The binder covered a surface of adenylate kinase from a Candidatus Daviesbacteria bacterium that comprised the C-terminal helix, the N-terminus and neighbouring parts of the fold. All structures and binding effects described here were inferred by computation, and none was measured.

Target sequence: MSYRIFFIGVAGSGKGTQAKPLAQFLGIPYVGTGEILRSKASENSEEGLWIKDILDQGQLVPDEKMAQLVEKRLREKDCQNGFVLDGYPRTLNQIKLFDPRFSEVFYLELPDEEAIKRMQVRGRSDDNPETVAERIRLFHQETEPITDYYRKQGILHVIDGRPIVEVIQANIRGIL

Starting sequence of the 80-residue minibinder: HLSREERRAYLEGKLARLQAKHEKERLIYVDMYLRRAEAIANGRDSDPGAVTKEELDDQFEKPRPIFFQIRETRAQIAAL

The two are predicted to dock like this:
């Protein structure tokens, strides 16, 4: 009985704050696409240099390469008994290229106003309010097809992201 | 010999009963988790009657068999 878990949530929703302790509690790895890309980009290889250049330009790695990297990472032995994945998939096209076969998907839901507040408090970017609002709009546009996909499979769990960390974690673990 | 529609209705009824049982155990776990978190925050997690880590871990395991029966039942419905 393995847990293959995916977290969905807008920046500021606390995905990592919930995902990492859950992975530790379940005894399975937390896997982030950011870490995968940083690791690959630091290799002294043609592929590593190419990925580093893409990231340095602030661009997204093409779906085919991202899917390949995620598939390779999830085939490693530490992931054979489950994993918590963050940052993939971002699109339906990525799912078509490589489907991690999640057992559960957690969507941390926030009203847009709350997400804006949390991003501004965090100070994670120099972004003006228009840029923050555009990121939230893009998140909803990209995310709705993905949540519909997992809802139809019966594995989507919508979690209220407004409460304190302990309440959110309790609700997530209580589902499992 | 059940028709596809009859088998779907049977499996959906089974799923609903499993979900109700799971919900009961889930709510017990959530309550215990939050009571223990509060006790830790107030330095009372060693008091008599406080929820222990062992009790909380034991309660985590009660919905788990039901959870996996739900997964299996959903897969059977999807295979129709």
């Amino acid at each position: 009985m393995s847990y293959r878990i995916f977290f969905i949530g807008v920046a500021g929703s606390g995905k990592g704050t919930q995902a990492k302790p859950l992975a530790q509690f379940l005894g399975i790895p937390y896997v982030g696409t950011g870490e995968i890309l940083r690791s690959k980009a630091s290799e002294n290889s043609e592929e590593g240099l190419w990925i580093k250049d893409i990231l340095d330009q602030g661009q997204l790695v093409p779906d085919e390469k991202m899917a390949q990297l995620v598939e390779k990472r999830l085939r490693e032995k530490d992931c054979q008994n489950g994993f918590v994945l963050d940052g993939y998939p971002r699109t339906l096209n990525q799912i078509k290229l490589f489907d991690p076969r999640f057992s559960e998907v957690f969507y941390l839901e926030l009203p847009d106003e709350e997400a804006i507040k949390r991003m501004q408090v965090r100070g994670r970017s120099d972004d003006n309010p228009e840029t923050v609002a555009e990121r939230i709009r893009l998140f909803h546009q990209e995310t709705e097809p993905i949540t519909d996909y997992y809802r139809k499979q019966g594995i989507l769990h919508v979690i209220d992201g407004r409460p304190i960390v302990e309440v959110i974690q309790a609700n997530i673990r209580g589902i499992l | 010999h059940l028709s596809r529609e009859e088998r779907r209705a049977y499996l959906e009824g089974k799923l609903a009963r499993l979900q109700a049982k799971h919900e009961k155990e889930r709510l017990i776990y959530v309550d215990m988790y939050l009571r223990r978190a509060e006790a830790i925050a107030n330095g009372r997690d060693s008091d008599p009657g406080a929820v222990t880590k062992e009790e909380l871990d034991d309660q985590f395991e009660k919905p788990r068999p039901i959870f996996f029966q739900i997964r299996e039942t959903r897969a059977q419905i999807a295979a129709l």

The binder's first helix lay along the target's C-terminal helix, with H22, R26, Y29, V30, Y33, L34 and A37 spanning target residues E166 to I175. From the second helix, F60 met target F25, R173 and L176, while R64, F67, F68 and R71 faced the target's N-terminal residues and E104, and R74 reached target G154. Each mutant was made from the best design so far, called the incumbent, and compared with it.

## Mutant 1: I40→K, Q69→R, E72→R

Carrying I40→K, Q69→R and E72→R, the design was predicted to be a far weaker binder than the incumbent. Neither I40 in the first helix nor Q69 and E72 in the second had made steady target contact, and the mutant could not be placed reliably. All three replacements added positive charge, but their effects were inseparable here.

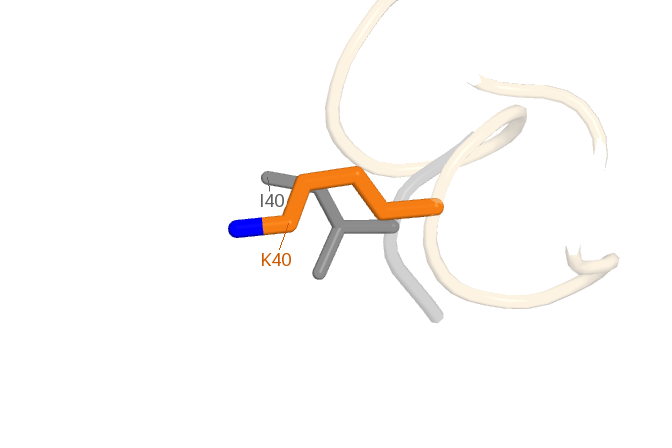
I40→K overlaid on the incumbent's pose, with the old side chain gray and the new orange; target residues, otherwise blue, are too distant to appear. Here and below, any dashes link polar atoms that lie close in one sampled model; some don't hold up in repeat predictions, and the text doesn't count them.

## Mutant 2: S46→G

The S46→G mutant's computed affinity stayed about level with the incumbent's. This loop position had no lasting contact with the target as either serine or glycine, and serine was kept.

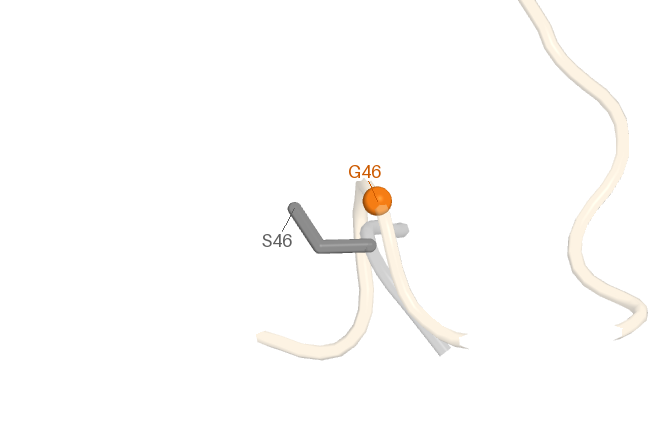
S46→G, with no target residue near enough to draw.

## Mutant 3: F60→W

Engineered into the incumbent, F60→W tightened predicted binding. Tryptophan retained the packing against target F25, R173 and L176, reached L26 and hydrogen-bonded to the backbone of R173. Its larger ring and NH donor plausibly accounted for the gain, and this mutant became the incumbent.

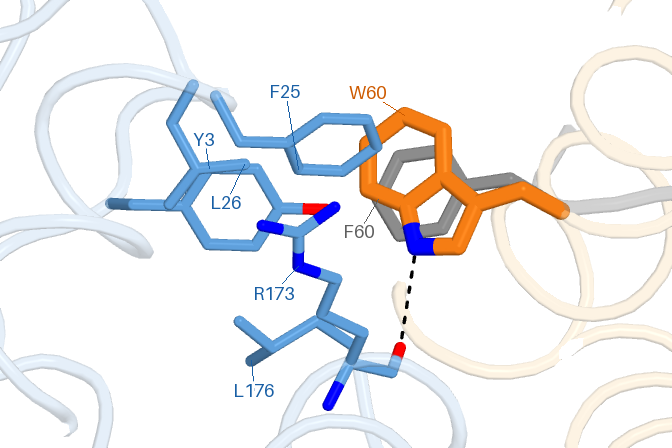
F60→W among target Y3, F25, L26, R173 and L176.

## Mutant 4: R26→L

Judged against the incumbent, R26→L conferred greatly diminished binding in the model. The first-helix arginine had rested against target G174 and I175, whereas the mutant had no dependable pose. Leucine may have been poorly suited to the end of the target helix, where backbone carbonyls favor polar partners.

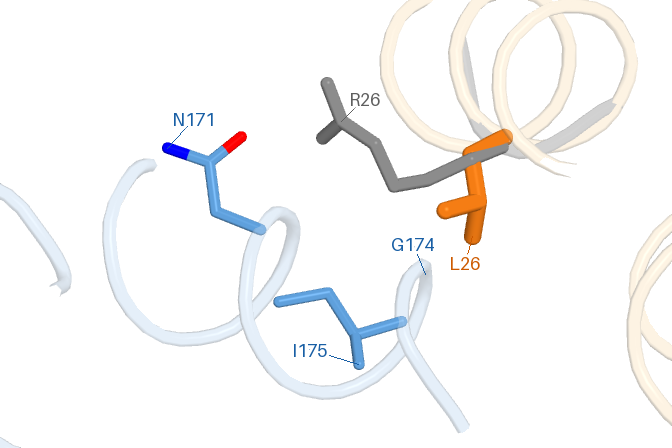
R26→L overlaid on the incumbent's pose, beside target N171, G174 and I175.

## Mutant 5: L34→F

L34→F merited attention because it severely impaired predicted binding. Leucine had fitted against target E166, V167 and A170, and no convincing complex emerged with phenylalanine. The rigid ring was perhaps too bulky to sit between the two helices.

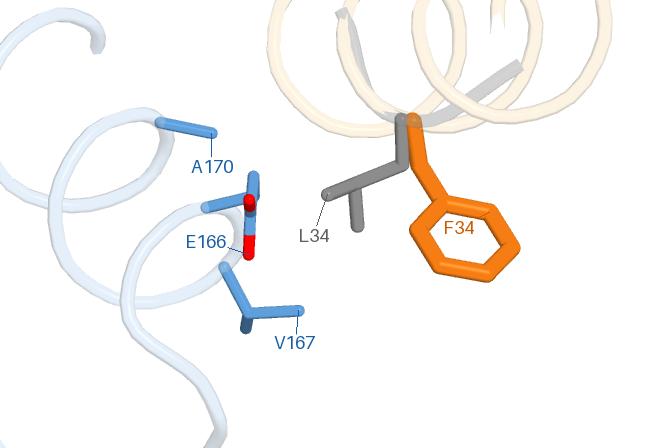
L34→F beside target E166, V167 and A170.

## Mutant 6: R74→K

Binding was modelled for R74→K, which neither helped nor hurt appreciably. Arginine, late in the second helix, had hydrogen-bonded to the backbone of target G154, which lysine only grazed. That bond therefore seemed to contribute little, although arginine was retained.

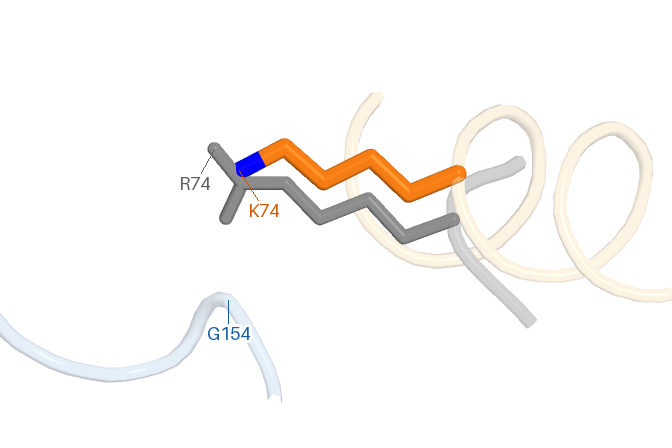
R74→K near target G154.

## Mutant 7: F67→A

With F67→A, the design was expected to bind more weakly than the incumbent. There, the second-helix phenylalanine had lain against target Y3, E104, I175 and L176, but alanine merely brushed L176. Removing the ring presumably left this site underfilled.

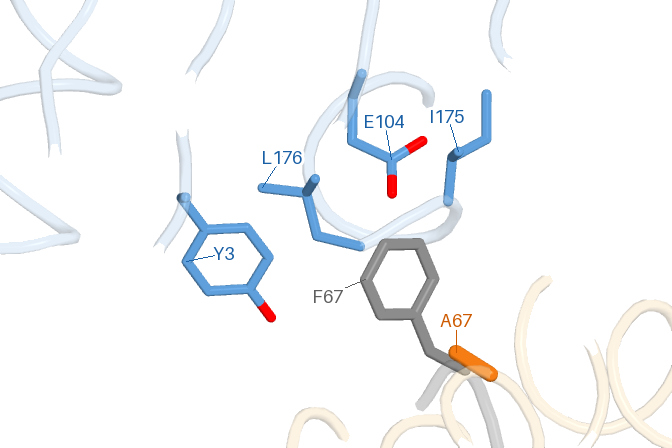
F67→A among target Y3, E104, I175 and L176.

## Mutant 8: I40→K, W60→F, E72→R

For the mutant combining I40→K, W60→F and E72→R, predicted affinity sank far below the incumbent's. No reliable pose remained. Reverting position 60 removed the hydrogen-bond donor for target R173, but the starting design had tolerated phenylalanine. Suspicion thus fell on the two non-contacting replacements shared with mutant 1.

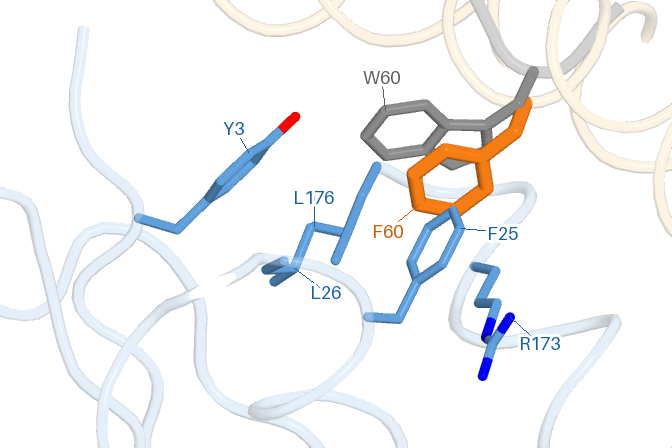
W60→F overlaid on the incumbent's pose, among target Y3, F25, L26, R173 and L176.

## Mutant 9: F67→L

Introduced into the incumbent, F67→L loosened modelled binding. Leucine lost target Y3 and E104 and only skimmed I175 and L176. Together with the alanine result, this suggested that the site needed a ring's reach or flat shape more than hydrophobicity alone.

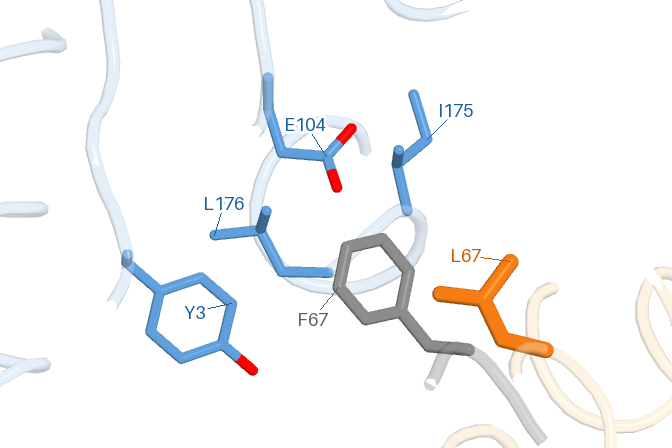
F67→L among target Y3, E104, I175 and L176.

## Mutant 10: R64→V

Relative to the incumbent, R64→V conferred much poorer predicted binding. The second-helix arginine had both leaned on target Y3 and hydrogen-bonded to it, and the mutant's placement was uncertain. Valine, being short, nonpolar and less favorable in helices, probably could not fill that role.

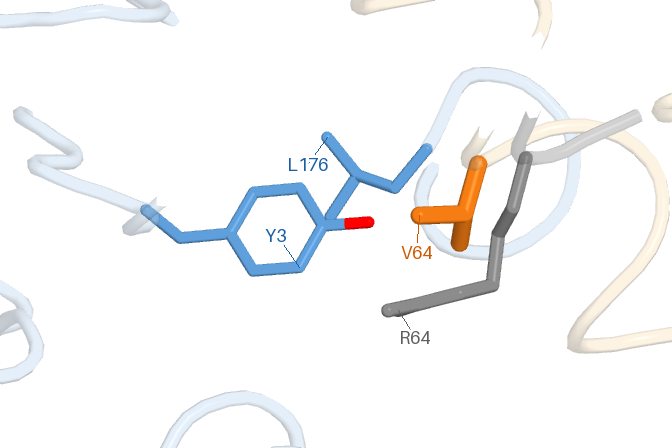
R64→V overlaid on the incumbent's pose, near target Y3 and L176.

## Mutant 11: V30→S

V30→S was of interest because it impaired computed binding. Valine's packing against target A170 gave way to a hydrogen bond with that residue's backbone. Elsewhere, binder W60 lost its packing against target R173, and binder R71 lost the salt bridge it made to target E104 in the incumbent. The new polar bond apparently did not repay these losses.

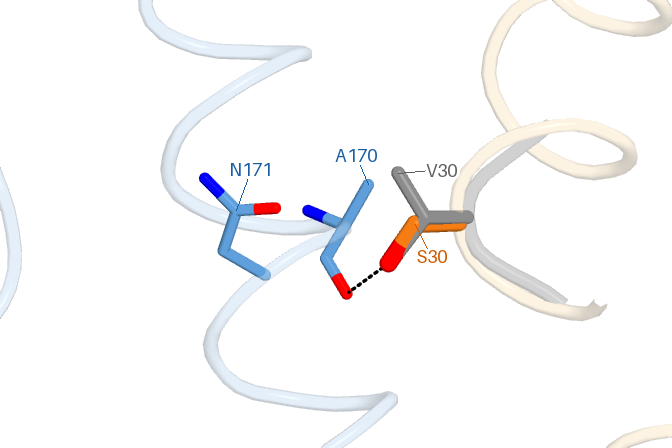
V30→S beside target A170 and N171.

## Mutant 12: P63→G

Binding was computed for P63→G, which helped greatly. Proline had lightly touched target G174 and glycine made no persistent contact, so the contacts did not explain the gain. Proline lacks a backbone NH and distorts helices, and its removal may have let the second helix settle better against the target. This mutant, which also carried W60, became the incumbent.

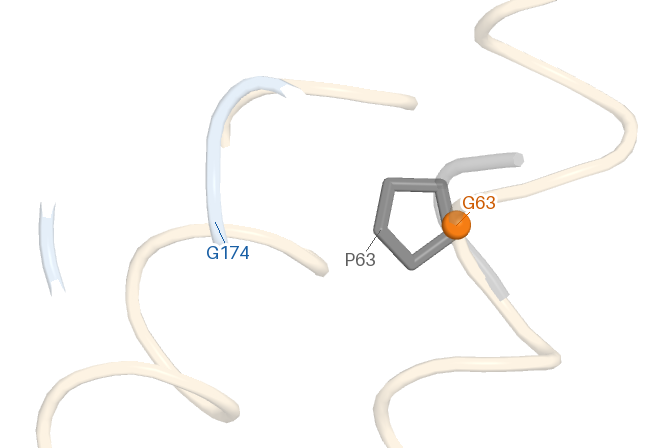
P63→G near target G174.

## Mutant 13: H22→F

Carrying H22→F, the binder was predicted to be far weaker than the incumbent. The first-helix histidine had sat against target I175 and hydrogen-bonded to its backbone, while the mutant yielded no trustworthy complex. Phenylalanine offered a ring without nitrogens, suggesting that the hydrogen bond or histidine's smaller size mattered.

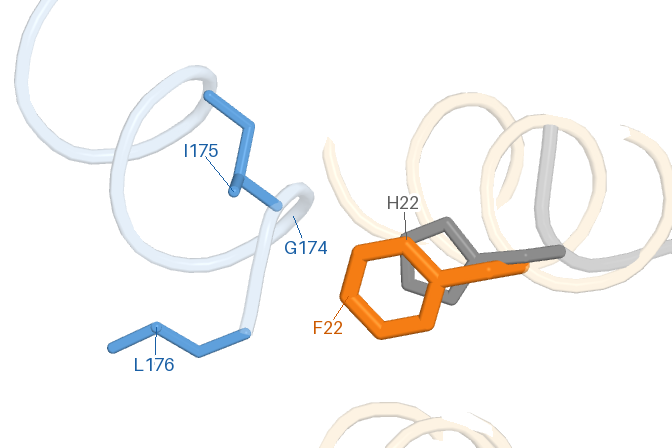
H22→F overlaid on the incumbent's pose, beside target G174, I175 and L176.

## Mutant 14: I40→K

The I40→K mutant's expected affinity fell far below the incumbent's. As with mutants 1 and 8, no pose could be trusted, so this replacement alone could have accounted for both results. Contacts offered no explanation, since I40 had no stable partner on the target. Isoleucine may instead have supported the binder's own fold.

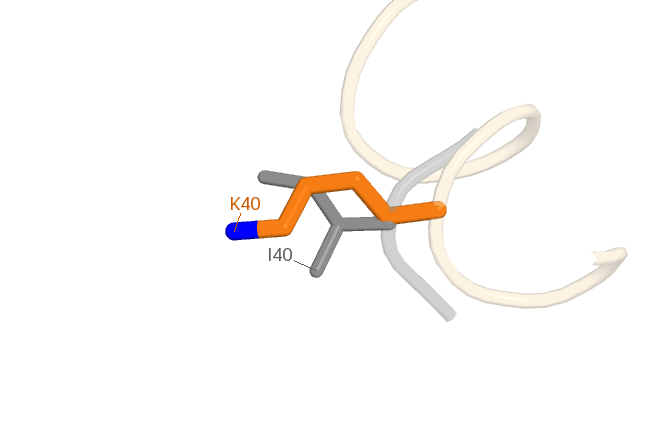
I40→K overlaid on the incumbent's pose, with no target residue close enough to show.

## Mutant 15: R26→N, F68→E, R71→K

Built into the incumbent together, R26→N, F68→E and R71→K sharply loosened predicted binding, leaving the pose unresolved. Binder R26 had contacted target G174 and I175, and F68 had covered target M1 and Y3. Binder R71 had touched target M1, hydrogen-bonded to S103 and the S2 backbone, and formed a salt bridge with E104. Shortening either arginine or placing a charge against M1 and Y3 could have been costly, but no single cause was isolated.

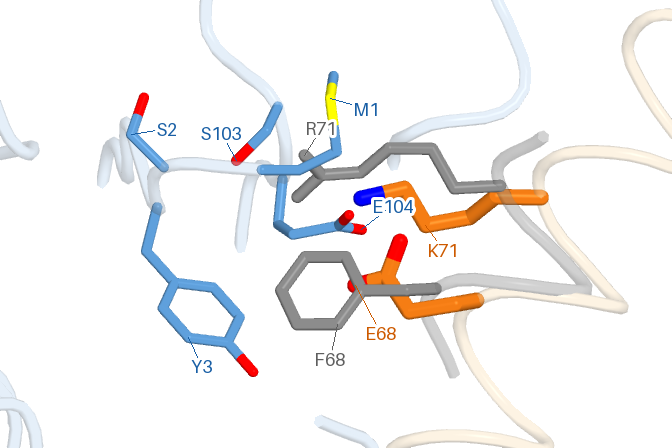
R71→K and F68→E near target M1, S2, Y3, S103 and E104.

## Mutant 16: R26→H

Compared with the incumbent, R26→H conferred far weaker modelled binding. Histidine packed against target N171 and G174, where arginine had met G174 and I175, and it hydrogen-bonded to the backbones of G174 and I175. However, the binder shifted, and its W60 no longer rested against target R173. As with leucine, a shorter side chain seemed unable to sustain the original arrangement.

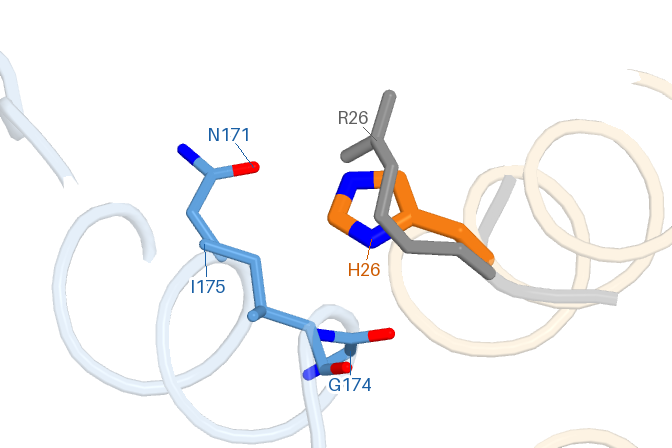
R26→H beside target N171, G174 and I175.

## Mutant 17: W60→F, F67→H, Q69→R

The combination of W60→F, F67→H and Q69→R merited attention because it improved predicted binding. Binder H67 gave up packing with target Y3 and I175, retained it with E104 and L176, and hydrogen-bonded to E104 and the I175 backbone. Binder F60 kept target F25, L26 and L176 but lost Y3 and R173, while position 69 still made no steady contact.

Elsewhere, binder Y29 lost target G174, and binder R71 lost its salt bridge and approached the like-charged target R4. A polar ring at the partly polar site facing position 67 may have outweighed these costs, although no mutant tested F67→H alone. All three replacements were carried forward.

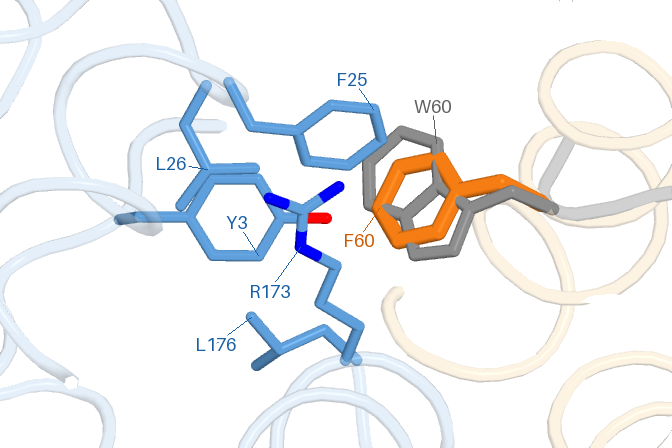
W60→F among target Y3, F25, L26, R173 and L176.

## The resulting design and the target's preferences

Mutant 17 was the best design overall and was predicted to bind far better than the starting sequence, from which it differed by P63→G, F67→H and Q69→R.

Final sequence: HLSREERRAYLEGKLARLQAKHEKERLIYVDMYLRRAEAIANGRDSDPGAVTKEELDDQFEKGRPIHFRIRETRAQIAAL

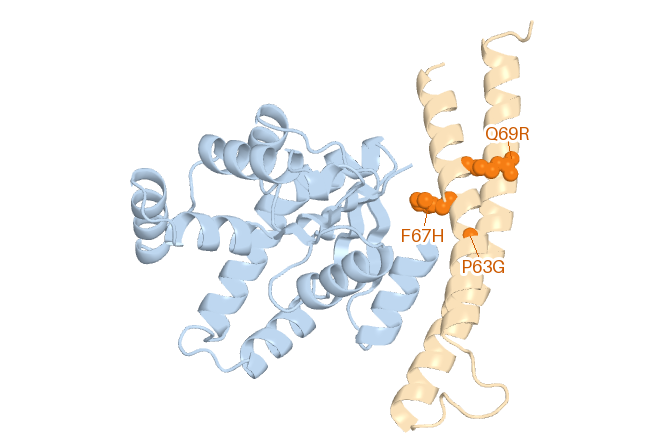
The final complex, with the target pale blue, the binder pale orange and the side chains that differ from the start as orange spheres.

Along the target's C-terminal helix, the predictions favored moderately sized aliphatic residues at binder positions 30 and 34, where serine and phenylalanine, respectively, fared worse. Binder Y29, Y33 and A37 also lined this helix but were never varied. At its end, the target preferred a hydrogen-bonding histidine at binder position 22 and a long arginine at 26.

On the binder's second helix, the predictions favored arginine at 64 against target Y3 and an aromatic residue at 60 against target F25, L26 and L176. Tryptophan was better there as a single replacement, although the best design carried phenylalanine. Position 67 called for a ring, either phenylalanine or, in the final combination, histidine. Binder F68 and R71 covered the target's N-terminus but were not tested separately, and position 74 tolerated lysine.

The models disfavored proline at binder position 63 and lysine at 40, even though these positions had little or no contact with the target. They also disfavored the new hydrogen bonds offered at 26 and 30, which came at the expense of existing packing.